# Nanobody replacements against a Macrococcus YpoC family protein

The nanobody covered a mostly helical surface near the N-terminus of a YpoC family protein from Macrococcus, where hydrophobic side chains lay among glutamates, glutamines and an arginine. All structures and outcomes here were computed rather than measured, with binding changes reflecting how favorably each predicted interface was rated.

Target sequence: MNTRVKELEQILDVYSSERMLNSNEAKQLLDEYYHYILHLMNELNGVSHEKQVSSFTIKPLNYDERIQYINERKYHFMGYQQMKTMINELNKLIAVQHIKKKRQQ

Starting nanobody: QVQLVESGGGLVQPGGSLRLSCVDSRSILSKNIANWYRQAPGKERELVAALFISGREAYADSVKGRFTISRDNAKNTVYLQMRDLKPEDTAVYYCNLFSLRPGPSSPWGQGTQVTVSS

Predicted complex (target, then binder):
């Protein structure tokens, strides 16, 4: 996870504990955090940000349902917590994929 | 490149006080979230205080009531007033400005060492 996303999480954790996730500053940060999920999905599926796809073939467990849950609760504690869980799972899936690519080369 | 220079650390007895300063050479302090982090040996860097653009202050539980973050925009300086210092506050302290616009992270500065021991 890159340095900016770590800092973003640390700040969002403080916003969450202070019950300020619906503030204008927090919403901008939450939007960036959500887009990071889409960035990781693109990386996992080998899709550039210039391509639009209707669905991904490689996904975390229950991804479609969880993304809908997040979108309905994007600026609330429960949506933020699901985003954190999803990013952690995506990083693990990407790490496994890198191991497989190294073995094929 | 953004340069943040921390100062004000030192050796202090338990119960003592220190005031840390962080000077921002780019004069972008008022447009960013201002943060103080610390890193003890062998541990990850942790956020201890944040000053939001709205002016709200927030603190990690371990320092609430003892630390106060503030800024002076005319001096491009962020402060961390530390009171009732404890041995577990021993760490290198770093400031950082966090932009609402996505982009590359700024490099961390050298930090300032705070050592609390009897």
């Amino acid at each position: 996870m890159n340095t900016r996303v770590k800092e973003l999480e640390q700040i969002l954790d403080v916003y969450s504990s202070e019950r300020m996730l619906n503030s204008n500053e927090a919403k901008q940060l939450l939007d960036e955090y959500y887009h990071y999920i889409l960035h990781l999905m693109n990386e996992l599926n080998g899709v550039s940000h210039e391509k639009q796809v209707s669905s991904f073939t490689i996904k975390p467990l229950n991804y479609d349902e969880r993304i809908q849950y997040i979108n309905e609760r994007k600026y609330h504690f429960m949506g933020y917590q699901q985003m954190k869980t999803m990013i952690n799972e995506l990083n693990k899936l990407i790490a496994v994929q890198h191991i497989k690519k190294k073995r094929q080369q | 490149q953004v340069q943040l220079v921390e100062s004000g650390g030192g050796l202090v007895q338990p119960g003592g006080s220190l005031r840390l300063s962080c000077v921002d050479s780019r004069s972008i302090l008022s447009k960013n979230i201002a943060n103080w982090y610390r890193q003890a040996p062998g541990k990850e860097r942790e956020l201890v205080a944040a000053l939001f653009i709205s002016g709200r202050e927030a603190y990690a539980d371990s320092v609430k009531g003892r630390f106060t973050i503030s800024r002076d925009n005319a001096k491009n300086t962020v402060y961390l007033q530390m009171r009732d210092l404890k041995p577990e506050d021993t760490a290198v302290y770093y400031c950082n400005l966090f932009s609402l616009r996505p982009g590359p992270s700024s490099p961390w500065g050298q930090g300032t060492q705070v050592t609390v021991s009897s």

Numbering ran sequentially along each chain, without an antibody scheme. Initially, the binder's CDR3 lay over target Arg4, Ile11 and Leu29, while CDR2 faced target Tyr15, Glu18, Met20 and Glu25. Each mutant was made from the incumbent, the best design so far.

1. F52Y/P102T ranked far worse than the starting design. In CDR2, Phe52 had rested against target Tyr15, and in CDR3, Pro102 had met target Glu32. The mutant could not be placed reliably. The added hydroxyl may have fitted poorly, or losing proline may have loosened the loop.

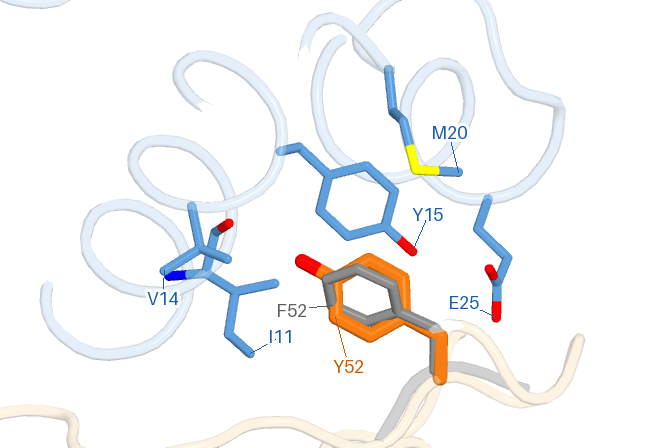
F52Y is overlaid on the earlier pose, with the old side chain gray, the new one orange, and target Ile11, Tyr15, Met20 and Glu25 blue. The close-ups each come from a single predicted structure, whose polar contacts are dashed; only those that persist from model to model count as bonds in the text.

2. I33P/S54N/S105T sharply reduced predicted binding. Ile33 in CDR1 had only grazed the target, Ser54 in CDR2 had made a backbone hydrogen bond with target Glu25, and Ser105 in CDR3 had bonded to the backbone of target Arg4. Proline might have distorted CDR1, but no dependable complex emerged to show this.

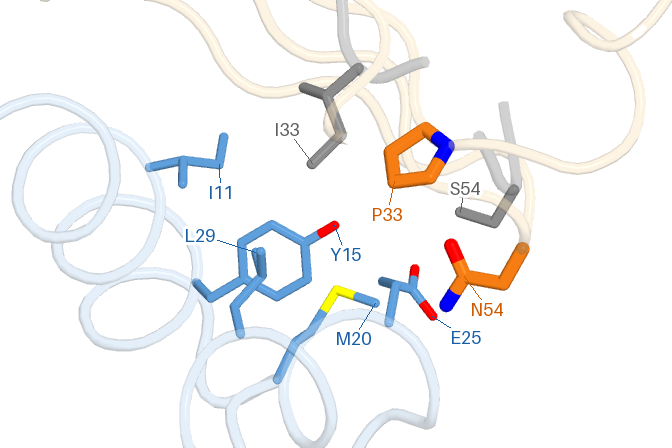
I33P and S54N are shown with target Ile11, Tyr15, Glu25 and Leu29.

3. F52H/F98D was predicted to be very harmful, leaving the binding mode uncertain. Phe98 in CDR3 had nestled among target Arg4, Glu7, Leu8, Ile11 and Leu29. Aspartate would put a negative charge in this greasy patch beside a glutamate, a plausible cause of the loss, although its effect was not separated from that of histidine.

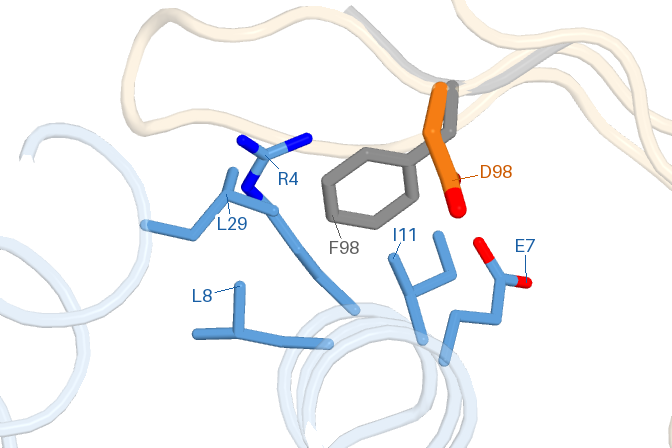
F98D is overlaid on the earlier pose among target Arg4, Glu7, Leu8, Ile11 and Leu29.

4. F52K/S105D ranked far below the incumbent. It replaced the ring against target Tyr15 with a flexible cation, and the serine beside target Thr3 and Arg4 with an acid. Either charge could have been costly to shield from water, though the new contacts could not be modelled with confidence.

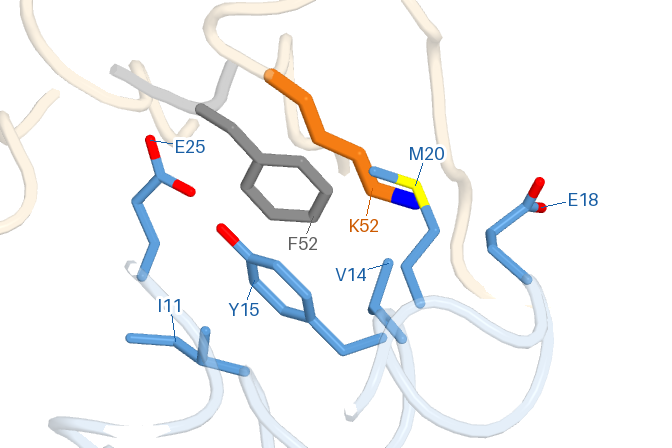
F52K is shown with target Ile11, Tyr15, Glu18 and Glu25.

5. S99N left predicted binding essentially unchanged and was not kept. This CDR3 position retained its backbone hydrogen bond with target Arg4, which probably depended little on the side chain. Binder Arg101 lost its own bond to that arginine at no evident cost.

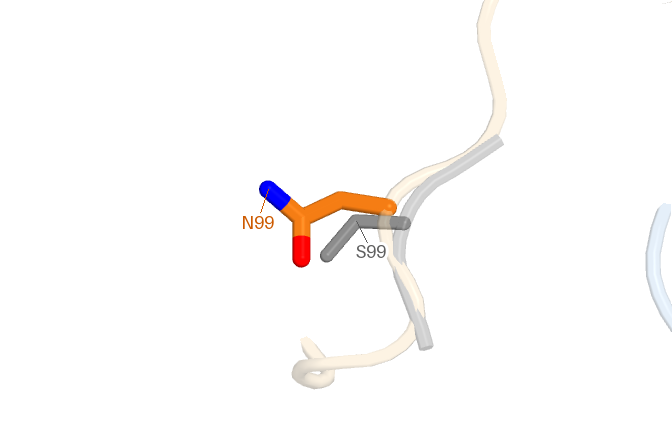
S99N is shown with no target residue near enough to draw.

6. E57P/R101D ranked better and became the incumbent. Glu57 in CDR2 had lacked a steady contact, whereas proline brushed target Tyr15, Glu18 and Met20, and neighboring binder Ala58 gained packing against Tyr15. In CDR3, Asp101 gave up the backbone hydrogen bond with target Arg4. Proline may have steadied CDR2, or removing arginine may have eased repulsion from Arg4; neither replacement was tested alone.

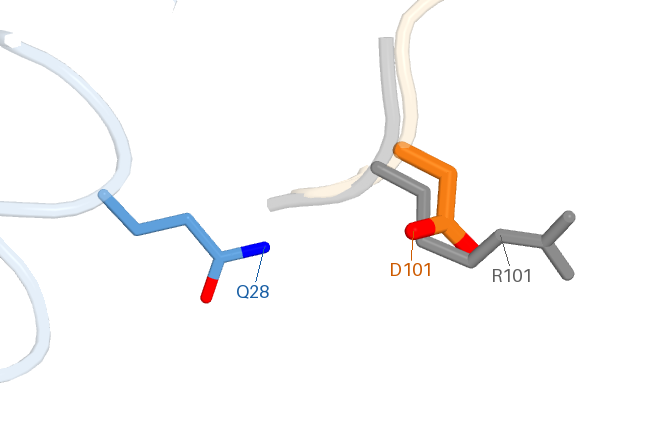
R101D is shown with target Gln28.

7. With N35S/G103E/S105I, predicted binding fell steeply. Asn35 in CDR1 and Gly103 in CDR3 had only skimmed target Ile11 and Arg4, respectively. Isoleucine lacked the hydroxyl through which Ser105 had bonded to the Arg4 backbone, and glutamate might have restricted the loop. Without a trustworthy pose, the cause remained open.

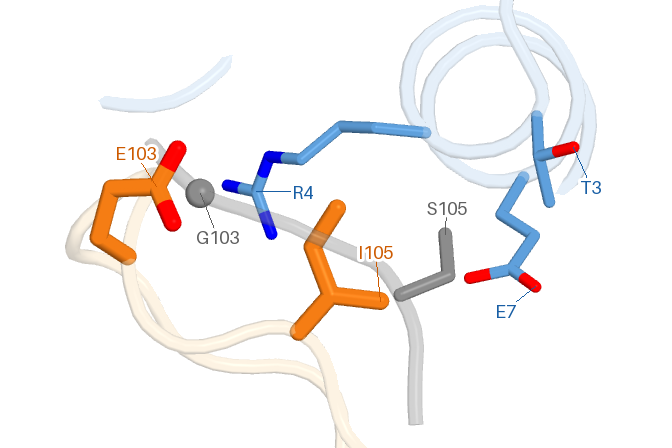
S105I and G103E are shown with target Thr3, Arg4 and Glu7.

8. S105R was predicted to be harmless but no better, so the incumbent stayed. Arginine traded the hydrogen bond to target Arg4 for packing against target Thr3 and a salt bridge with target Glu7. Binder Pro102 switched from target Glu32 to Arg4. The gains and losses apparently balanced.

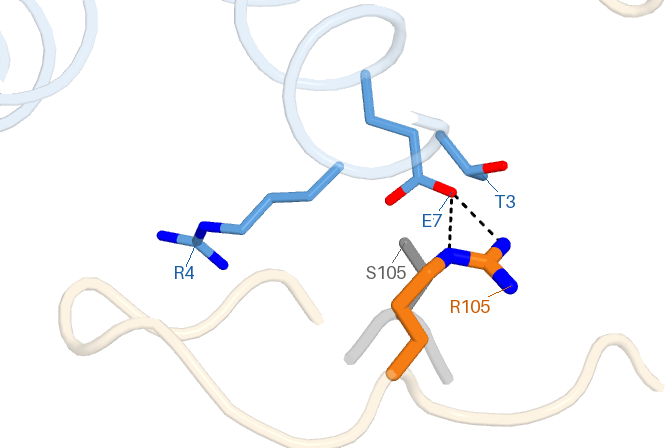
S105R is shown with target Thr3, Arg4 and Glu7.

9. G103F ranked far worse. Like glycine, the ring made only glancing contact with target Arg4. Binder Pro102 lost its packing against target Glu32, while binder Phe52 gained some against target Ile11. These small shifts hardly explained so large a drop; CDR3 may have needed glycine's backbone freedom.

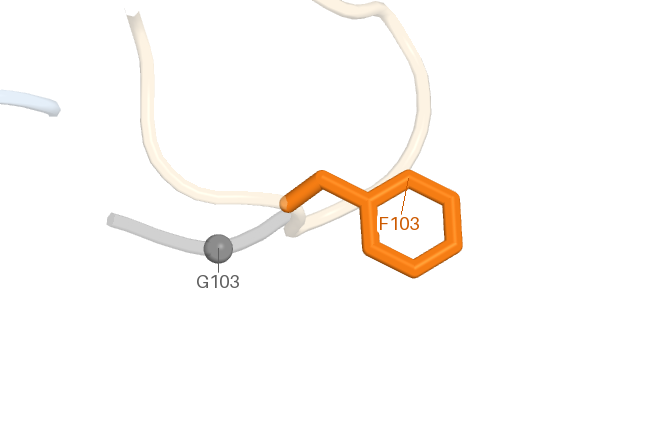
G103F is shown with no target residue within drawing distance.

10. S54Y/A58P/L100Y greatly reduced predicted binding and yielded no reliable complex. In CDR2, Ser54 had hydrogen-bonded to target Glu25 and Ala58 had lain against target Tyr15, while Leu100 in CDR3 had covered target Gln28 and Leu29. Two bulky rings and a backbone constraint could have disturbed any of these fits.

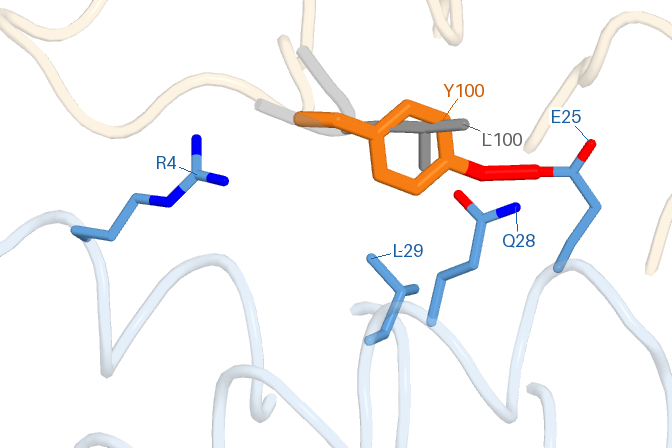
L100Y is shown with target Arg4, Glu25, Gln28 and Leu29.

11. F52L/G103N was predicted to be harmful. The incumbent's Phe52 spanned target Tyr15, Glu25, Ala26 and Leu29, but leucine reached only Tyr15 and Met20. Binder Ile53 gained packing against Glu25, yet binder Ile33, Ser54 and Ala58 each lost a contact. Asn103 stayed peripheral. Leucine may have seated CDR2 less well, though losing the CDR3 glycine could also have mattered.

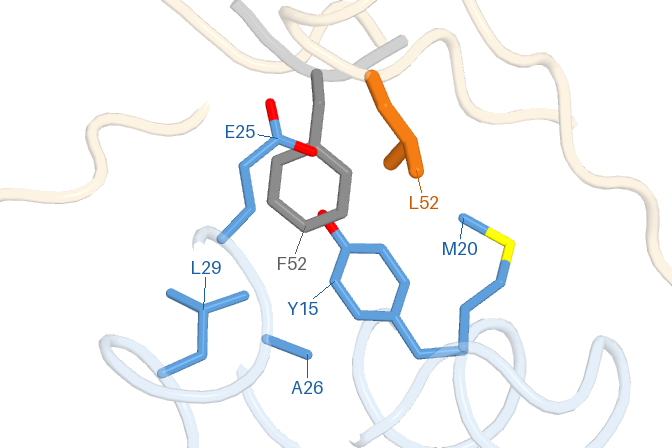
F52L is shown with target Tyr15, Met20, Glu25, Ala26 and Leu29.

12. S99E ranked worse. Glutamate kept the backbone hydrogen bond with target Arg4 but formed no salt bridge, despite their opposite charges. Binder Leu100 came away from target Leu29, and binder Pro102 moved from target Glu32 to Arg4. This rearrangement of CDR3 seemingly outweighed new packing between binder Phe52 and target Ile11.

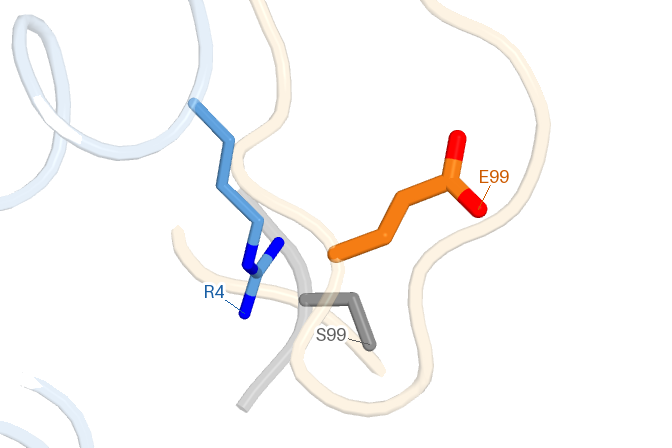
S99E is shown with target Arg4.

13. R56Q improved predicted binding and was carried forward. At this CDR2 position, glutamine preserved the backbone hydrogen bond with target Tyr15 and the contact with target Met20, and also leaned against Tyr15. Binder Ala50 and Phe52 gained backbone hydrogen bonds with that tyrosine, and binder Asn35 settled against target Ile11. The shorter, neutral side chain probably allowed a closer fit around Tyr15.

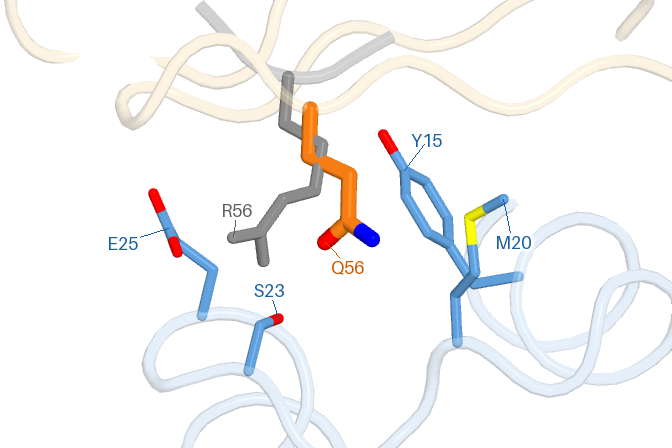
R56Q is shown with target Tyr15, Met20, Ser23 and Glu25.

14. I33M/F52H/D101G was predicted to be helpful and replaced the incumbent. Ile33 had packed against target Leu29, whereas the longer methionine also reached target Ile11 and Tyr15. His52 gave up phenylalanine's broad contacts but stayed against target Glu25 and hydrogen-bonded to its backbone. Gly101 remained marginal. Binder Ser54 and Gln56 gained packing against Glu25, and Ala58 against target Met20, while binder Asn35 and Ala50 lost contacts. Methionine may have taken over the hydrophobic patch as histidine served its polar edge, but credit belonged to the set. The result also suggested that F98D had driven the loss in mutant 3.

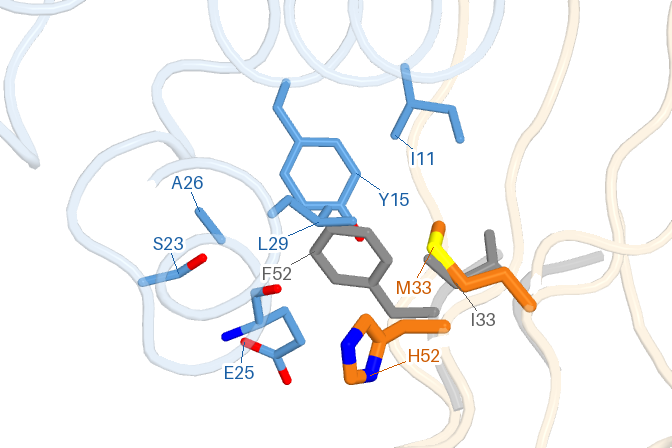
F52H and I33M are shown with target Ile11, Tyr15, Glu25 and Leu29.

15. N35R/H52W/L100V ranked far worse, with no convincing placement on the target. Arginine introduced a long, charged chain near target Ile11, tryptophan enlarged the ring that had bonded to target Glu25, and valine shortened the side chain covering target Leu29. Crowding or lost packing could each have contributed.

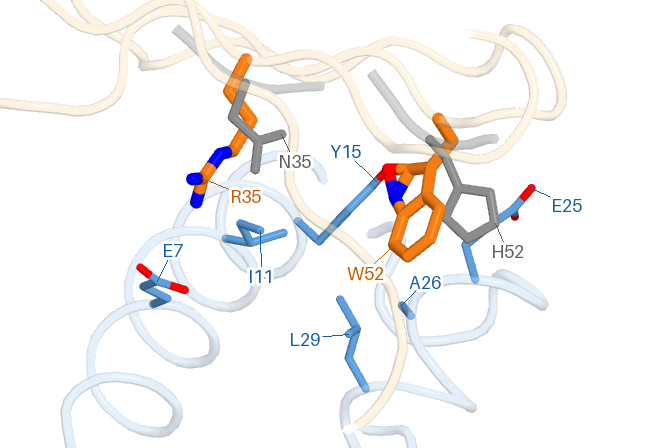
H52W and N35R are shown with target Glu7, Ile11, Tyr15, Glu25 and Leu29.

16. Predicted binding was much reduced by N35H/G101F. His35 pressed against target Ile11, which asparagine had only grazed, while Phe101 scarcely reached target Arg4. Binder His52 lost its hydrogen bond to the backbone of target Glu25, and binder Ser99 lost one to Arg4. Added bulk at either site may have displaced these polar contacts.

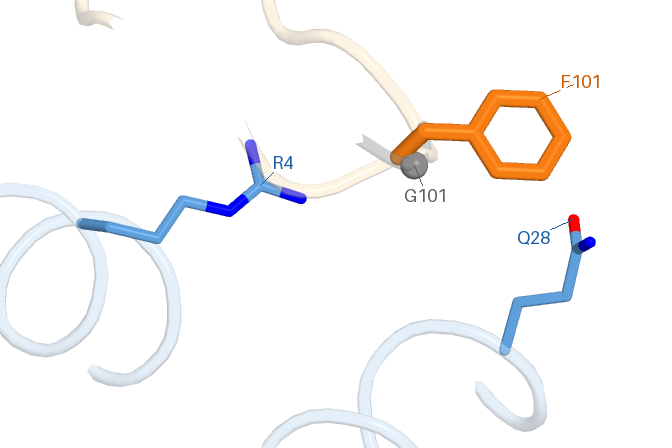
G101F is shown with target Arg4 and Gln28.

The best design overall was mutant 14, which carried I33M/F52H/R56Q/E57P/R101G relative to the start. It ranked far better than the starting nanobody, and its interface was predicted with confidence.

Final nanobody: QVQLVESGGGLVQPGGSLRLSCVDSRSILSKNMANWYRQAPGKERELVAALHISGQPAYADSVKGRFTISRDNAKNTVYLQMRDLKPEDTAVYYCNLFSLGPGPSSPWGQGTQVTVSS

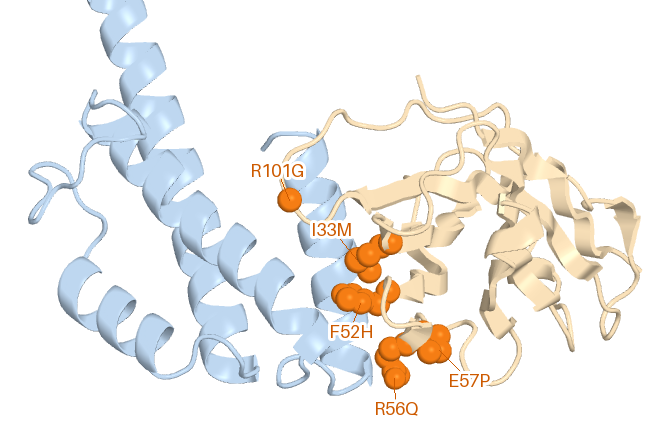
The final complex is shown with the target pale blue, the binder pale orange, and side chains differing from the start as orange spheres.

The predictions favored hydrophobic cover for target Leu8, Ile11, Tyr15 and Leu29, supplied by the binder's aromatic Phe98, flexible Met33 and aliphatic Leu100. Around target Met20 and Glu25, they favored modest polar side chains at binder His52, Ser54 and Gln56, beside a small Ala58. Only R56Q was shown to help on its own. Binder Ser99 hydrogen-bonded to target Arg4, while framework Arg45, Leu47 and Lys64, never varied, engaged target Gln10, Ile11 and Glu18, respectively.

The clearest things to avoid were glutamate at binder position 99 and phenylalanine in place of Gly103. Less certainly, because the replacements came in combinations, the predictions disfavored an acid at 98, extra bulk at 35, and tyrosine, tryptophan, lysine or leucine at 52.